# Editing a minibinder against Immunity protein 30

The target was Immunity protein 30 from Eubacteriales: MDEELEYIKELETYKLIEIVQDILGFEETSAALLELYNRDINIAFELGIDILDNNKGDDYLQAIVFDIIYYINPNRTLDSICKRKAEIGVVLLGDIMSEMSIDYYSSAEMEMSDKLLYMLLRRYSSLSKYEQEKIINYYMEFEEFLKKKGDLES

The starting binder had 94 residues: MKDEIVSELLRLGLEPRSYEDNMKEYAEEALEVLNELLPIIKENYPQEVVDALEALIAYAEYVRDYSEEMDLEEMIYQLKKGITKVVLEVVANS

Here is the predicted structure of the unmutated complex.
């Protein structure tokens, strides 16, 4: 493990930004992004949204990045997911469905487009059985969330 | 206090891969740290932070007891996710 990464709290902000932009590994990138979140939530958001917009890193990194920045600005984060051309990985998909389900009960002001909902459900149905089983509990929570949302809007 | 808690949690998030085939040992060492943080968090933070930490502790206990039957990448990811949730809650409530 790199000595600089063991002392994340000692690194200057510009160095943490470089770590996130370099995307050398899941653990280092997510740790630097979390410390940036601790120091300056706006810097953390803009760096995280860039990772999602541009399909940077692997599925695990993108899932953690989503978990970090979604609560900073849910609408911009979901808009990024909705507009991206790259396929959503199975881990990221599970985190999106899970956090949207939880956030609904925490905030009633989340905006969701039919395009986003269709994309997420279609992506789940396109997964292999093995992949579906990995995130089935998140999918079930998401389905229940959608049913409750439809009932309330009726 | 926030910075010290966040620093400890970030350190724990970087360590699991170095243990590889001995994730039981990682979990045992992580639990020592997490159980030390628990009374501090119970005394100084609202229930949301306590709940996040207890969920992480529960997962670490599951890793300690069952790691040989679990996928390494999934364990590393879930530990990181749990740590992330605690960090976010600590920062949000400080």
């Amino acid at each position: 493990m790199d000595e600089e990464l063991e002392y994340i709290k000692e690194l200057e902000t510009y160095k943490l930004i470089e770590i996130v932009q370099d995307i050398l590994g899941f653990e280092e990138t997510s740790a630097a992004l979390l410390e940036l979140y601790n120091r300056d939530i706006n810097i953390a958001f803009e760096l995280g949204i860039d990772i999602l917009d541009n399909n940077k890193g692997d599925d695990y990194l993108q899932a953690i990045v989503f978990d970090i920045i979604y609560y900073i600005n849910p609408n911009r984060t979901l808009d990024s997911i909705c507009k991206r051309k790259a396929e959503i990985g199975v881990v990221l998909l599970g985190d999106i469905m899970s956090e949207m389900s939880i956030d609904y009960y925490s905030s009633a002001e989340m905006e969701m487009s039919d395009k986003l909902l269709y994309m997420l459900l279609r992506r789940y149905s396109s997964l292999s059985k093995y992949e579906q089983e990995k995130i089935i509990n998140y999918y079930m929570e998401f389905e229940e969330f959608l049913k409750k949302k439809g009932d309330l809007e009726s | 206090m926030k910075d010290e808690i966040v620093s400890e949690l970030l350190r724990l998030g970087l360590e699991p891969r170095s243990y590889e085939d001995n994730m039981k040992e990682y979990a045992e060492e992580a639990l020592e740290v997490l159980n030390e943080l628990l009374p501090i968090i119970k005394e100084n933070y609202p229930q949301e932070v306590v709940d996040a930490l207890e969920a992480l502790i529960a997962y670490a206990e599951y890793v300690r007891d069952y790691s040989e039957e679990m996928d390494l990448e999934e364990m590393i990811y879930q530990l990181k996710k749990g740590i992330t949730k605690v960090v976010l809650e600590v920062v949000a409530n400080s």

The site was largely helical. Binder helix 1 lay against target residues including Leu5, Lys9, Ala31 and Leu34. Binder helix 4 covered a hydrophobic stretch including the target's Phe26, Leu34, Tyr37, Tyr60, Ile64 and Ile68, with polar partners at Glu27, Asn38 and Asp95.

All structures and outcomes were computed, not measured, and reflect how a model rated each predicted interface. Each round edited the best binder so far, called the parent. Edited residues are the binder's, and the residues they touch are the target's.

## Round 1: isoleucine 76 to lysine, valine 91 to glycine

In helix 4, Ile76 grazed Phe26 and Glu27, while the binder's Val91 rested on Tyr37 and Asn38. Editing both left predicted affinity about level, and the parent stayed. Lys76 formed a salt bridge with Glu27, but glycine, lacking a side chain, made no lasting contact. Gain and loss may have cancelled.

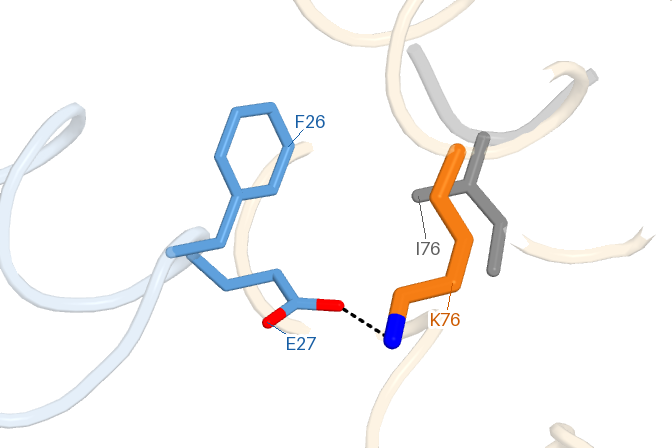
Isoleucine 76 to lysine beside target Phe26 and Glu27, with the old side chain gray, the new orange and the target's residues blue. Only one of the repeated predictions is pictured each time, with dashes for its possible hydrogen bonds; the text counts only contacts that most of the models share.

## Round 2: valine 87 to asparagine

Val87, also in helix 4, sat against Leu34. With asparagine there, the design ranked lower. Asn87 kept that contact and hydrogen-bonded to Asn38, while binder Lys2, Asp3 and Val6 all let go of Asn38. A small polar amide was probably a poor cover for hydrophobic Leu34.

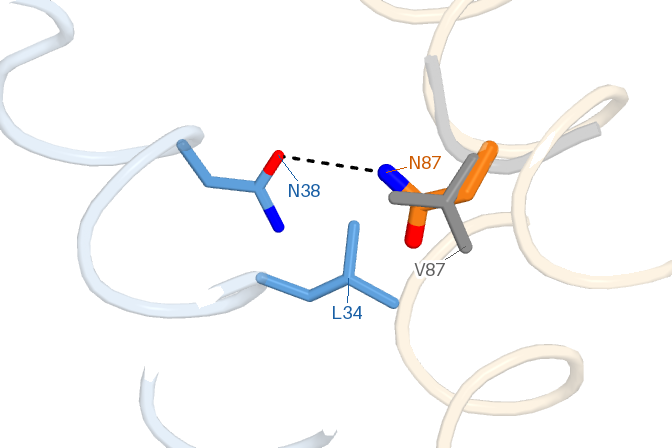
Valine 87 to asparagine, with target Leu34 and Asn38.

## Round 3: valine 87 to tyrosine

The same valine on Leu34 became tyrosine. Predicted affinity was higher, and this design became the parent. Tyr87 lay against Leu34 and Asn38 and hydrogen-bonded to the Leu34 backbone, while binder Tyr77 gained a hydrogen bond to Asp67. Tyrosine plausibly suited this mixed surface by offering a ring to the leucine and a hydroxyl to the backbone.

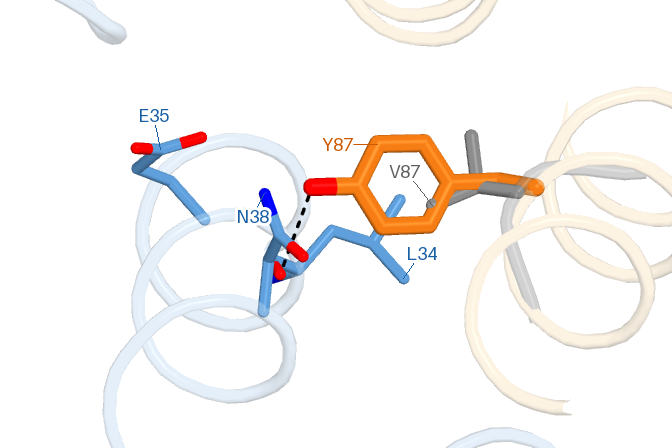
Valine 87 to tyrosine, with target Leu34, Glu35 and Asn38.

## Round 4: leucine 10 to tyrosine, valine 91 to aspartate

Leu10, in helix 1, now touched Lys9, Ala31 and Leu34, and binder Val91 met Tyr37 and Asn38. The pair of edits was predicted to be very harmful. Tyr10 hydrogen-bonded to the Ala31 backbone and Asp91 to Tyr37, but binder Leu14 lost Glu27 and Ala31. Either a displaced helix 1 or an added negative charge facing an acidic target could have been responsible.

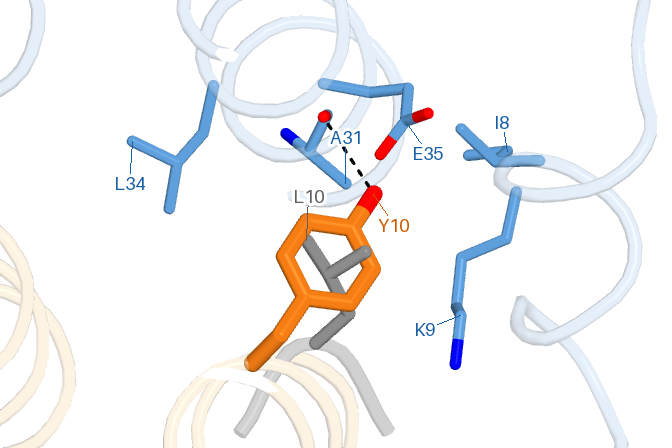
Leucine 10 to tyrosine, with target Lys9, Ala31, Leu34 and Glu35.

## Round 5: leucine 10 to methionine

Methionine replaced the leucine lying on Lys9, Ala31 and Leu34. The ranking hardly moved, so leucine stayed. Met10 touched Ala31, Leu34 and Glu35, suggesting that another flexible hydrophobic chain could do the same job.

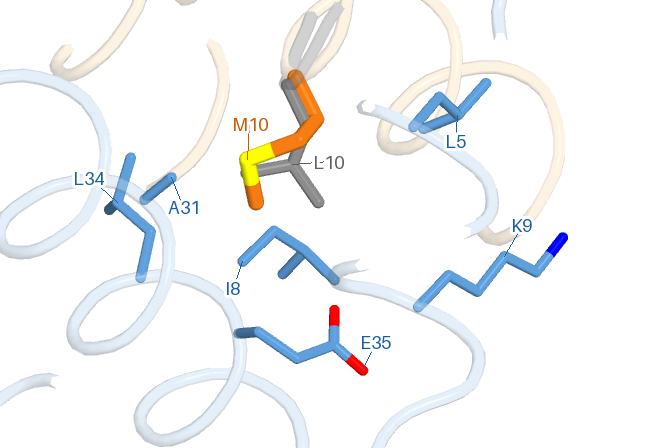
Leucine 10 to methionine, with target Ala31, Leu34 and Glu35.

## Round 6: tyrosine 87 to tryptophan

Tyr87 had covered Leu34 and Asn38 and bonded to the Leu34 backbone. Tryptophan ranked far lower. It reached Tyr37 as well but lacked the backbone bond, and binder Leu88 came away from Ile68. The larger ring probably disturbed its neighbors while failing to replace the hydroxyl.

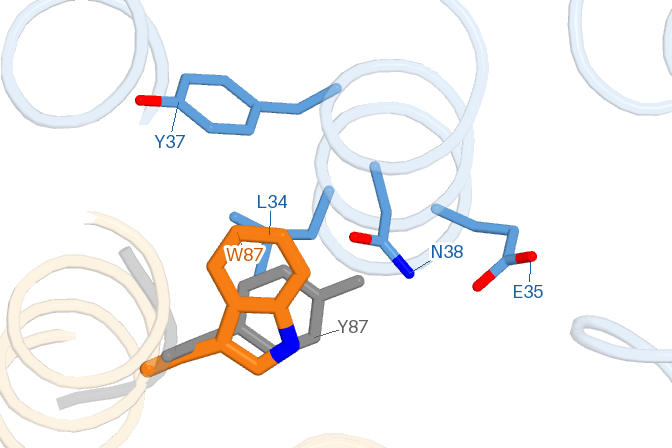
Tyrosine 87 to tryptophan, with target Leu34, Tyr37 and Asn38.

## Round 7: leucine 10 to tryptophan, glutamate 73 to tryptophan

Leu10 occupied the patch around Ala31, and Glu73 in helix 4 leaned on Tyr60. The two tryptophans were predicted to be harmless but brought no gain, and neither was kept. Trp10 left Leu34, spread over Glu6, Ile8, Lys9 and Ala31, and bonded to the Ala31 backbone. Trp73 only brushed Tyr60. The wider helix 1 contact may have offset what was lost.

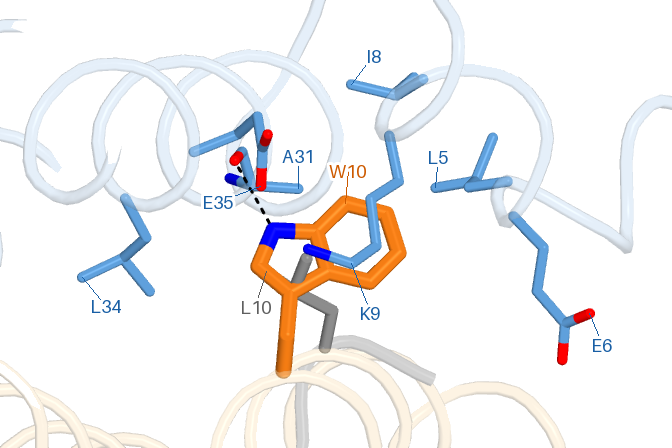
Leucine 10 to tryptophan, with target Glu6, Ile8, Lys9 and Ala31.

## Round 8: leucine 10 to alanine, leucine 88 to tyrosine

Both leucines touched Leu34, and Leu88, in helix 4, also met Tyr37 and Ile68. Predicted affinity was far lower after the edits. The binder could not be placed reliably, so no contacts explain the result. Alanine may have left a gap, or tyrosine may have been too large.

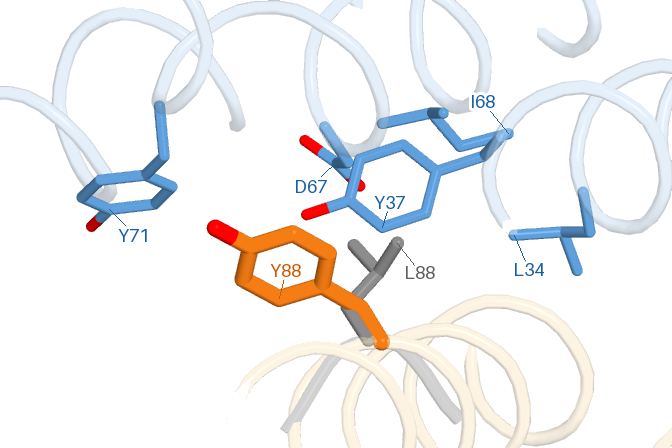
Leucine 88 to tyrosine, overlaid on the parent's pose, with target Leu34, Tyr37 and Ile68.

## Round 9: glutamate 73 to glutamine, lysine 81 to proline

Glu73 rested on Tyr60, while Lys81 made a salt bridge with Asp95 and a hydrogen bond to Tyr138. This variant ranked far below the parent, and its placement was too uncertain to read contacts from. Proline removes the charge and tends to break helices, making it the likelier cause, though it was not tested alone.

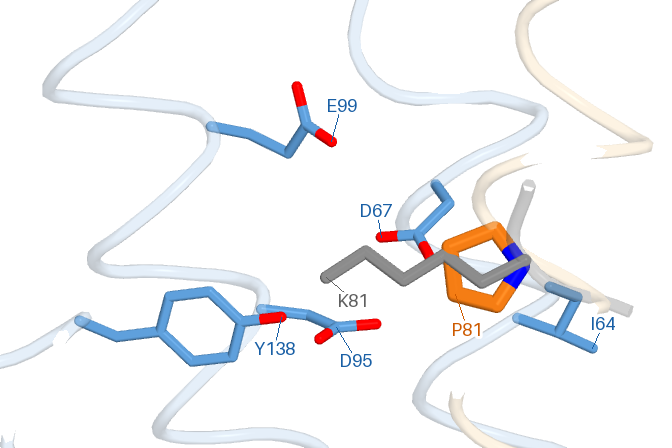
Lysine 81 to proline, overlaid on the parent's pose, with target Asp95 and Tyr138.

## Round 10: leucine 10 to arginine

Arginine took the place of Leu10 against Lys9, Ala31 and Leu34. It was predicted to be very harmful. Arg10 gained a salt bridge with Glu35 but gave up both Ala31 and Leu34. The ion pair apparently could not repay the lost hydrophobic contact, particularly beside the target's positive Lys9.

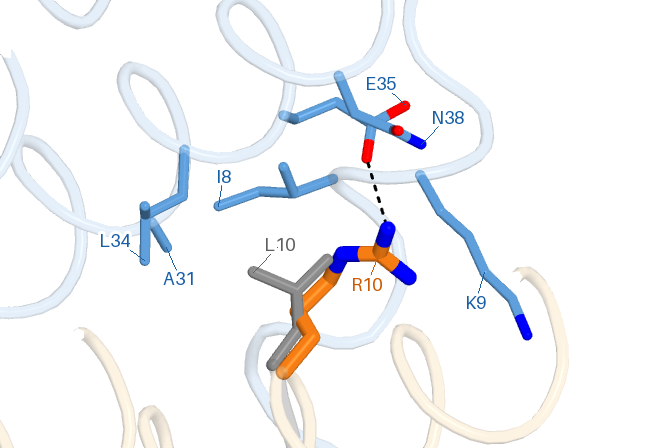
Leucine 10 to arginine, with target Lys9, Ala31, Leu34 and Glu35.

## Round 11: leucine 10 to valine, leucine 88 to alanine

The two leucines sharing Leu34 were both shortened. The design ranked much lower. Val10 had no persistent contact, and Ala88 held only Tyr37, adding a hydrogen bond from its own backbone. Uncovering Leu34 and Ile68 was probably costly, although each edit's share is unknown.

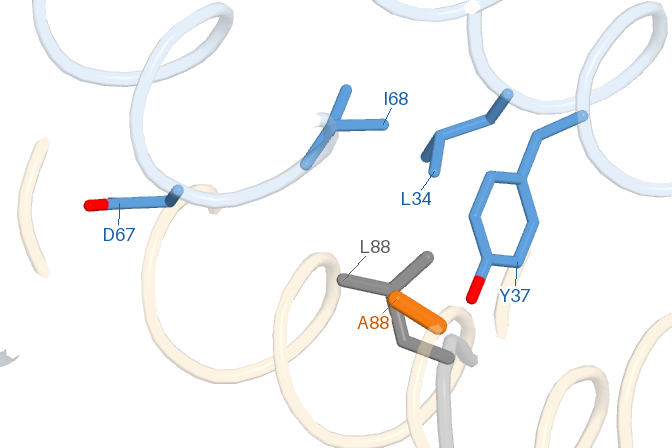
Leucine 88 to alanine, with target Leu34, Tyr37 and Ile68.

## Round 12: leucine 10 to tyrosine, tyrosine 77 to phenylalanine

Leu10 lay on its Ala31 patch. Tyr77, in helix 4, sat among the target's Phe26, Tyr60, Ala63, Ile64 and Val91, hydrogen-bonding to Asp67 and Asp95. With both replaced, predicted affinity was much lower. Phe77 stayed in the pocket but, without a hydroxyl, lost both bonds. That may explain the drop, yet Tyr10, again bonded to the Ala31 backbone, was also present in round 4 and may have contributed.

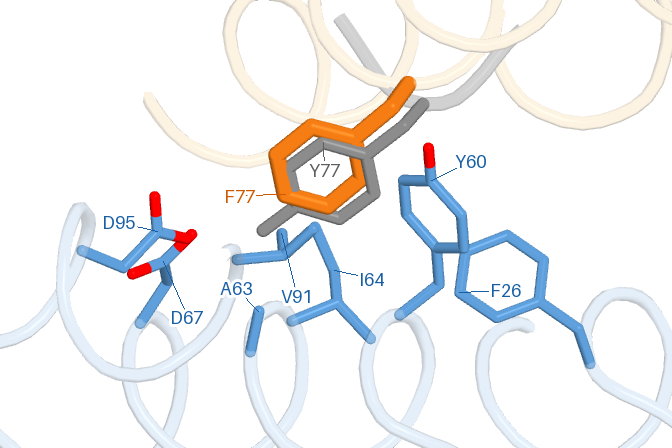
Tyrosine 77 to phenylalanine, with target Tyr60, Ile64, Asp67 and Asp95.

## Round 13: glutamate 73 to isoleucine

Glu73 had only Tyr60 as a partner. Isoleucine there was predicted to be harmful. It still touched Tyr60, while binder Tyr77 lost Phe26 and Asp67, and binder Thr84 lost Ile64. The local contact does not explain the result, though helix 4 may have shifted.

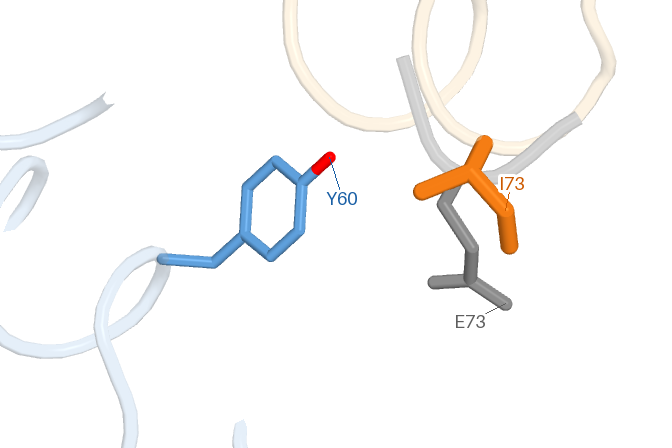
Glutamate 73 to isoleucine, with target Tyr60.

## Round 14: leucine 10 to tryptophan

This time tryptophan alone replaced the leucine on Lys9, Ala31 and Leu34. It ranked alongside the parent and was not kept. Trp10 again traded Leu34 for Glu6, Ile8 and a bond to the Ala31 backbone, apparently an even exchange. By implication, Trp73 had mattered little in round 7.

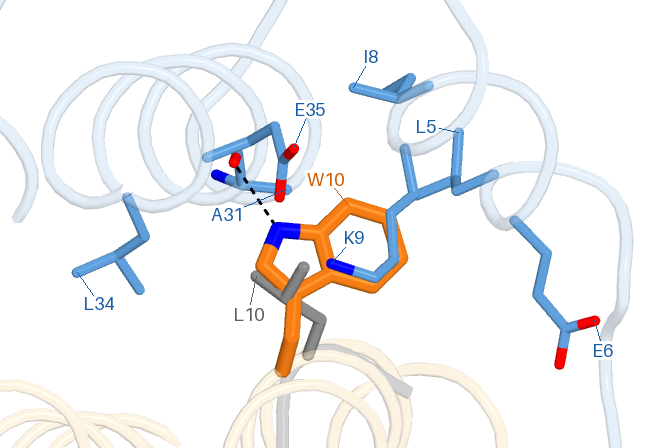
Leucine 10 to tryptophan, with target Glu6, Ile8, Ala31 and Leu34.

## Round 15: lysine 80 to arginine, lysine 81 to asparagine

In helix 4, Lys80 lay along Phe26 and Ile64 and hydrogen-bonded to Ser30, while Lys81 held Asp95 and Tyr138. Changing both made predicted affinity far lower. Arg80 kept Phe26 and Ser30 but traded Ile64 for Glu27, and Asn81 touched only Ile64. Losing the Asp95 salt bridge is a plausible cause, but the arginine cannot be excluded.

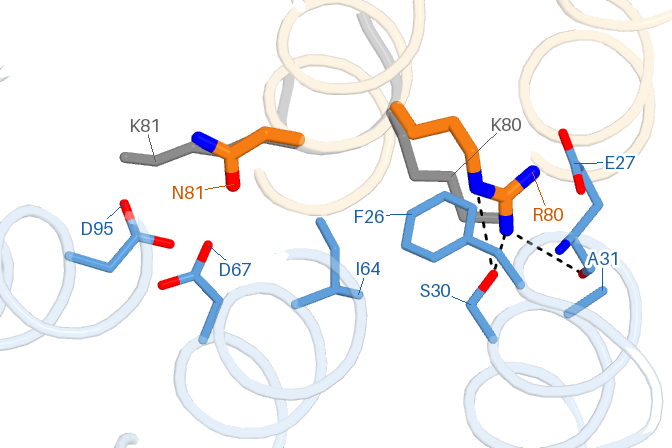
Lysine 80 to arginine and lysine 81 to asparagine, with target Phe26, Glu27, Ser30, Ile64 and Asp95.

## Round 16: valine 6 to leucine, lysine 80 to methionine

Val6, in helix 1, scarcely reached Asn38, and Lys80 bonded to Ser30 beside Phe26 and Ile64. Together the edits were predicted to be helpful, and both joined Tyr87 in the new parent. Leu6 settled on Asn38, Met80 lay against Phe26, Glu27, Ser30 and Ile64, and binder Ile76 closed on Phe26. Longer reach at position 6 or removal of a charge from hydrophobic surroundings at 80 could explain the gain, but neither was isolated.

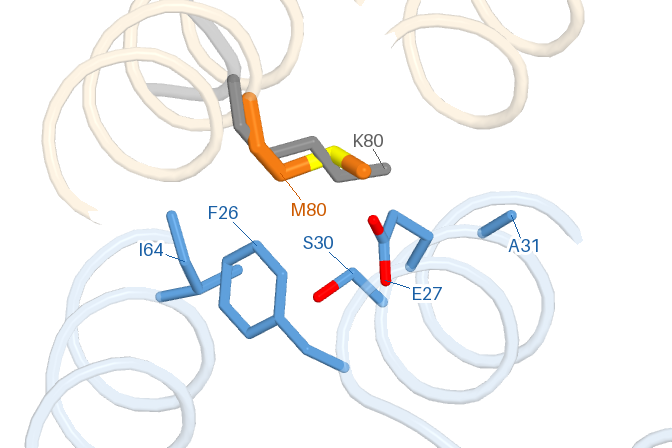
Lysine 80 to methionine, with target Phe26, Glu27, Ser30 and Ile64.

## Round 17: glutamate 15 to leucine

Glu15, in helix 1, had no stable partner on the target. Leucine left predicted affinity essentially unchanged and was not kept. It found no partner either, so the position probably lay outside the interface.

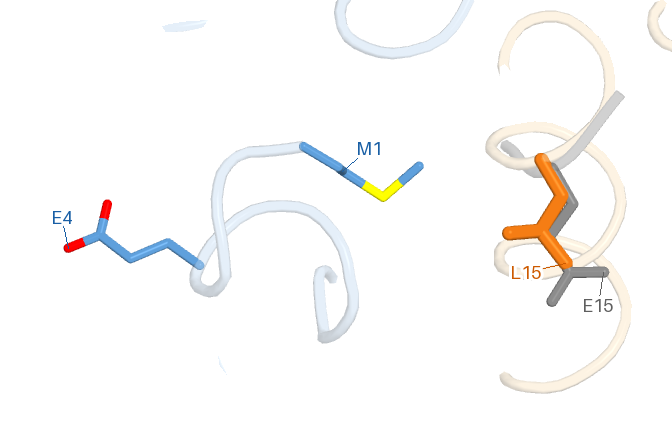
Glutamate 15 to leucine, with target Met1 and Glu4.

## Round 18: glutamate 8 to tyrosine, lysine 81 to arginine

Glu8, in helix 1, skimmed Leu5, and Lys81 still held Asp95 and Tyr138. The variant ranked about level with the parent, which stayed. Tyr8 made no lasting contact. Arg81 kept both partners and added salt bridges with Asp67 and Glu99 and a hydrogen bond to Ser98. These may have added little because polar groups must shed water to pair.

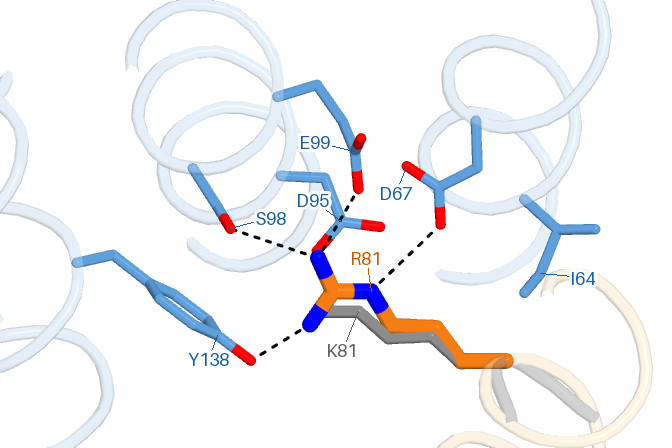
Lysine 81 to arginine, with target Asp67, Asp95, Glu99 and Tyr138.

## The best design

The best design came from round 16 and ranked far higher than the start, with a confidently predicted interface. It carried valine 6 to leucine, lysine 80 to methionine and valine 87 to tyrosine.

Its sequence was: MKDEILSELLRLGLEPRSYEDNMKEYAEEALEVLNELLPIIKENYPQEVVDALEALIAYAEYVRDYSEEMDLEEMIYQLMKGITKVYLEVVANS

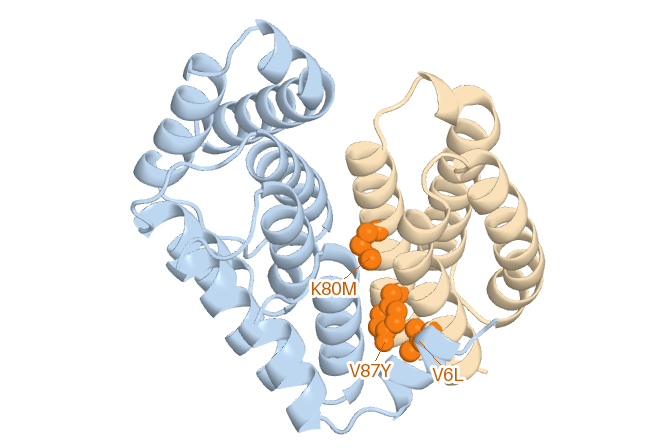
The final complex, with the target pale blue, the binder pale orange and side chains that differ from the start as orange spheres.

## What this target wants from a binder

The predictions favored hydrophobic cover from helices 1 and 4, with a few well-placed polar groups. The clearest preference was tyrosine at binder position 87, covering target Leu34 and bonding to its backbone, over valine, asparagine or tryptophan. Position 10 suited leucine, methionine or tryptophan, all hydrophobic and long enough to reach target Ala31.

Paired edits gave less certain support for leucine at 6 with methionine at 80, and for leucine at 88 against target Ile68. They also pointed to keeping tyrosine at 77 and lysine or arginine at 81, both facing target Asp95.

The predictions argued against arginine at 10, isoleucine at 73, shortening 10 and 88 together, and probably proline within helix 4. Extra hydrogen bonds and salt bridges did not reliably raise predicted affinity, especially when hydrophobic contact was lost along the way.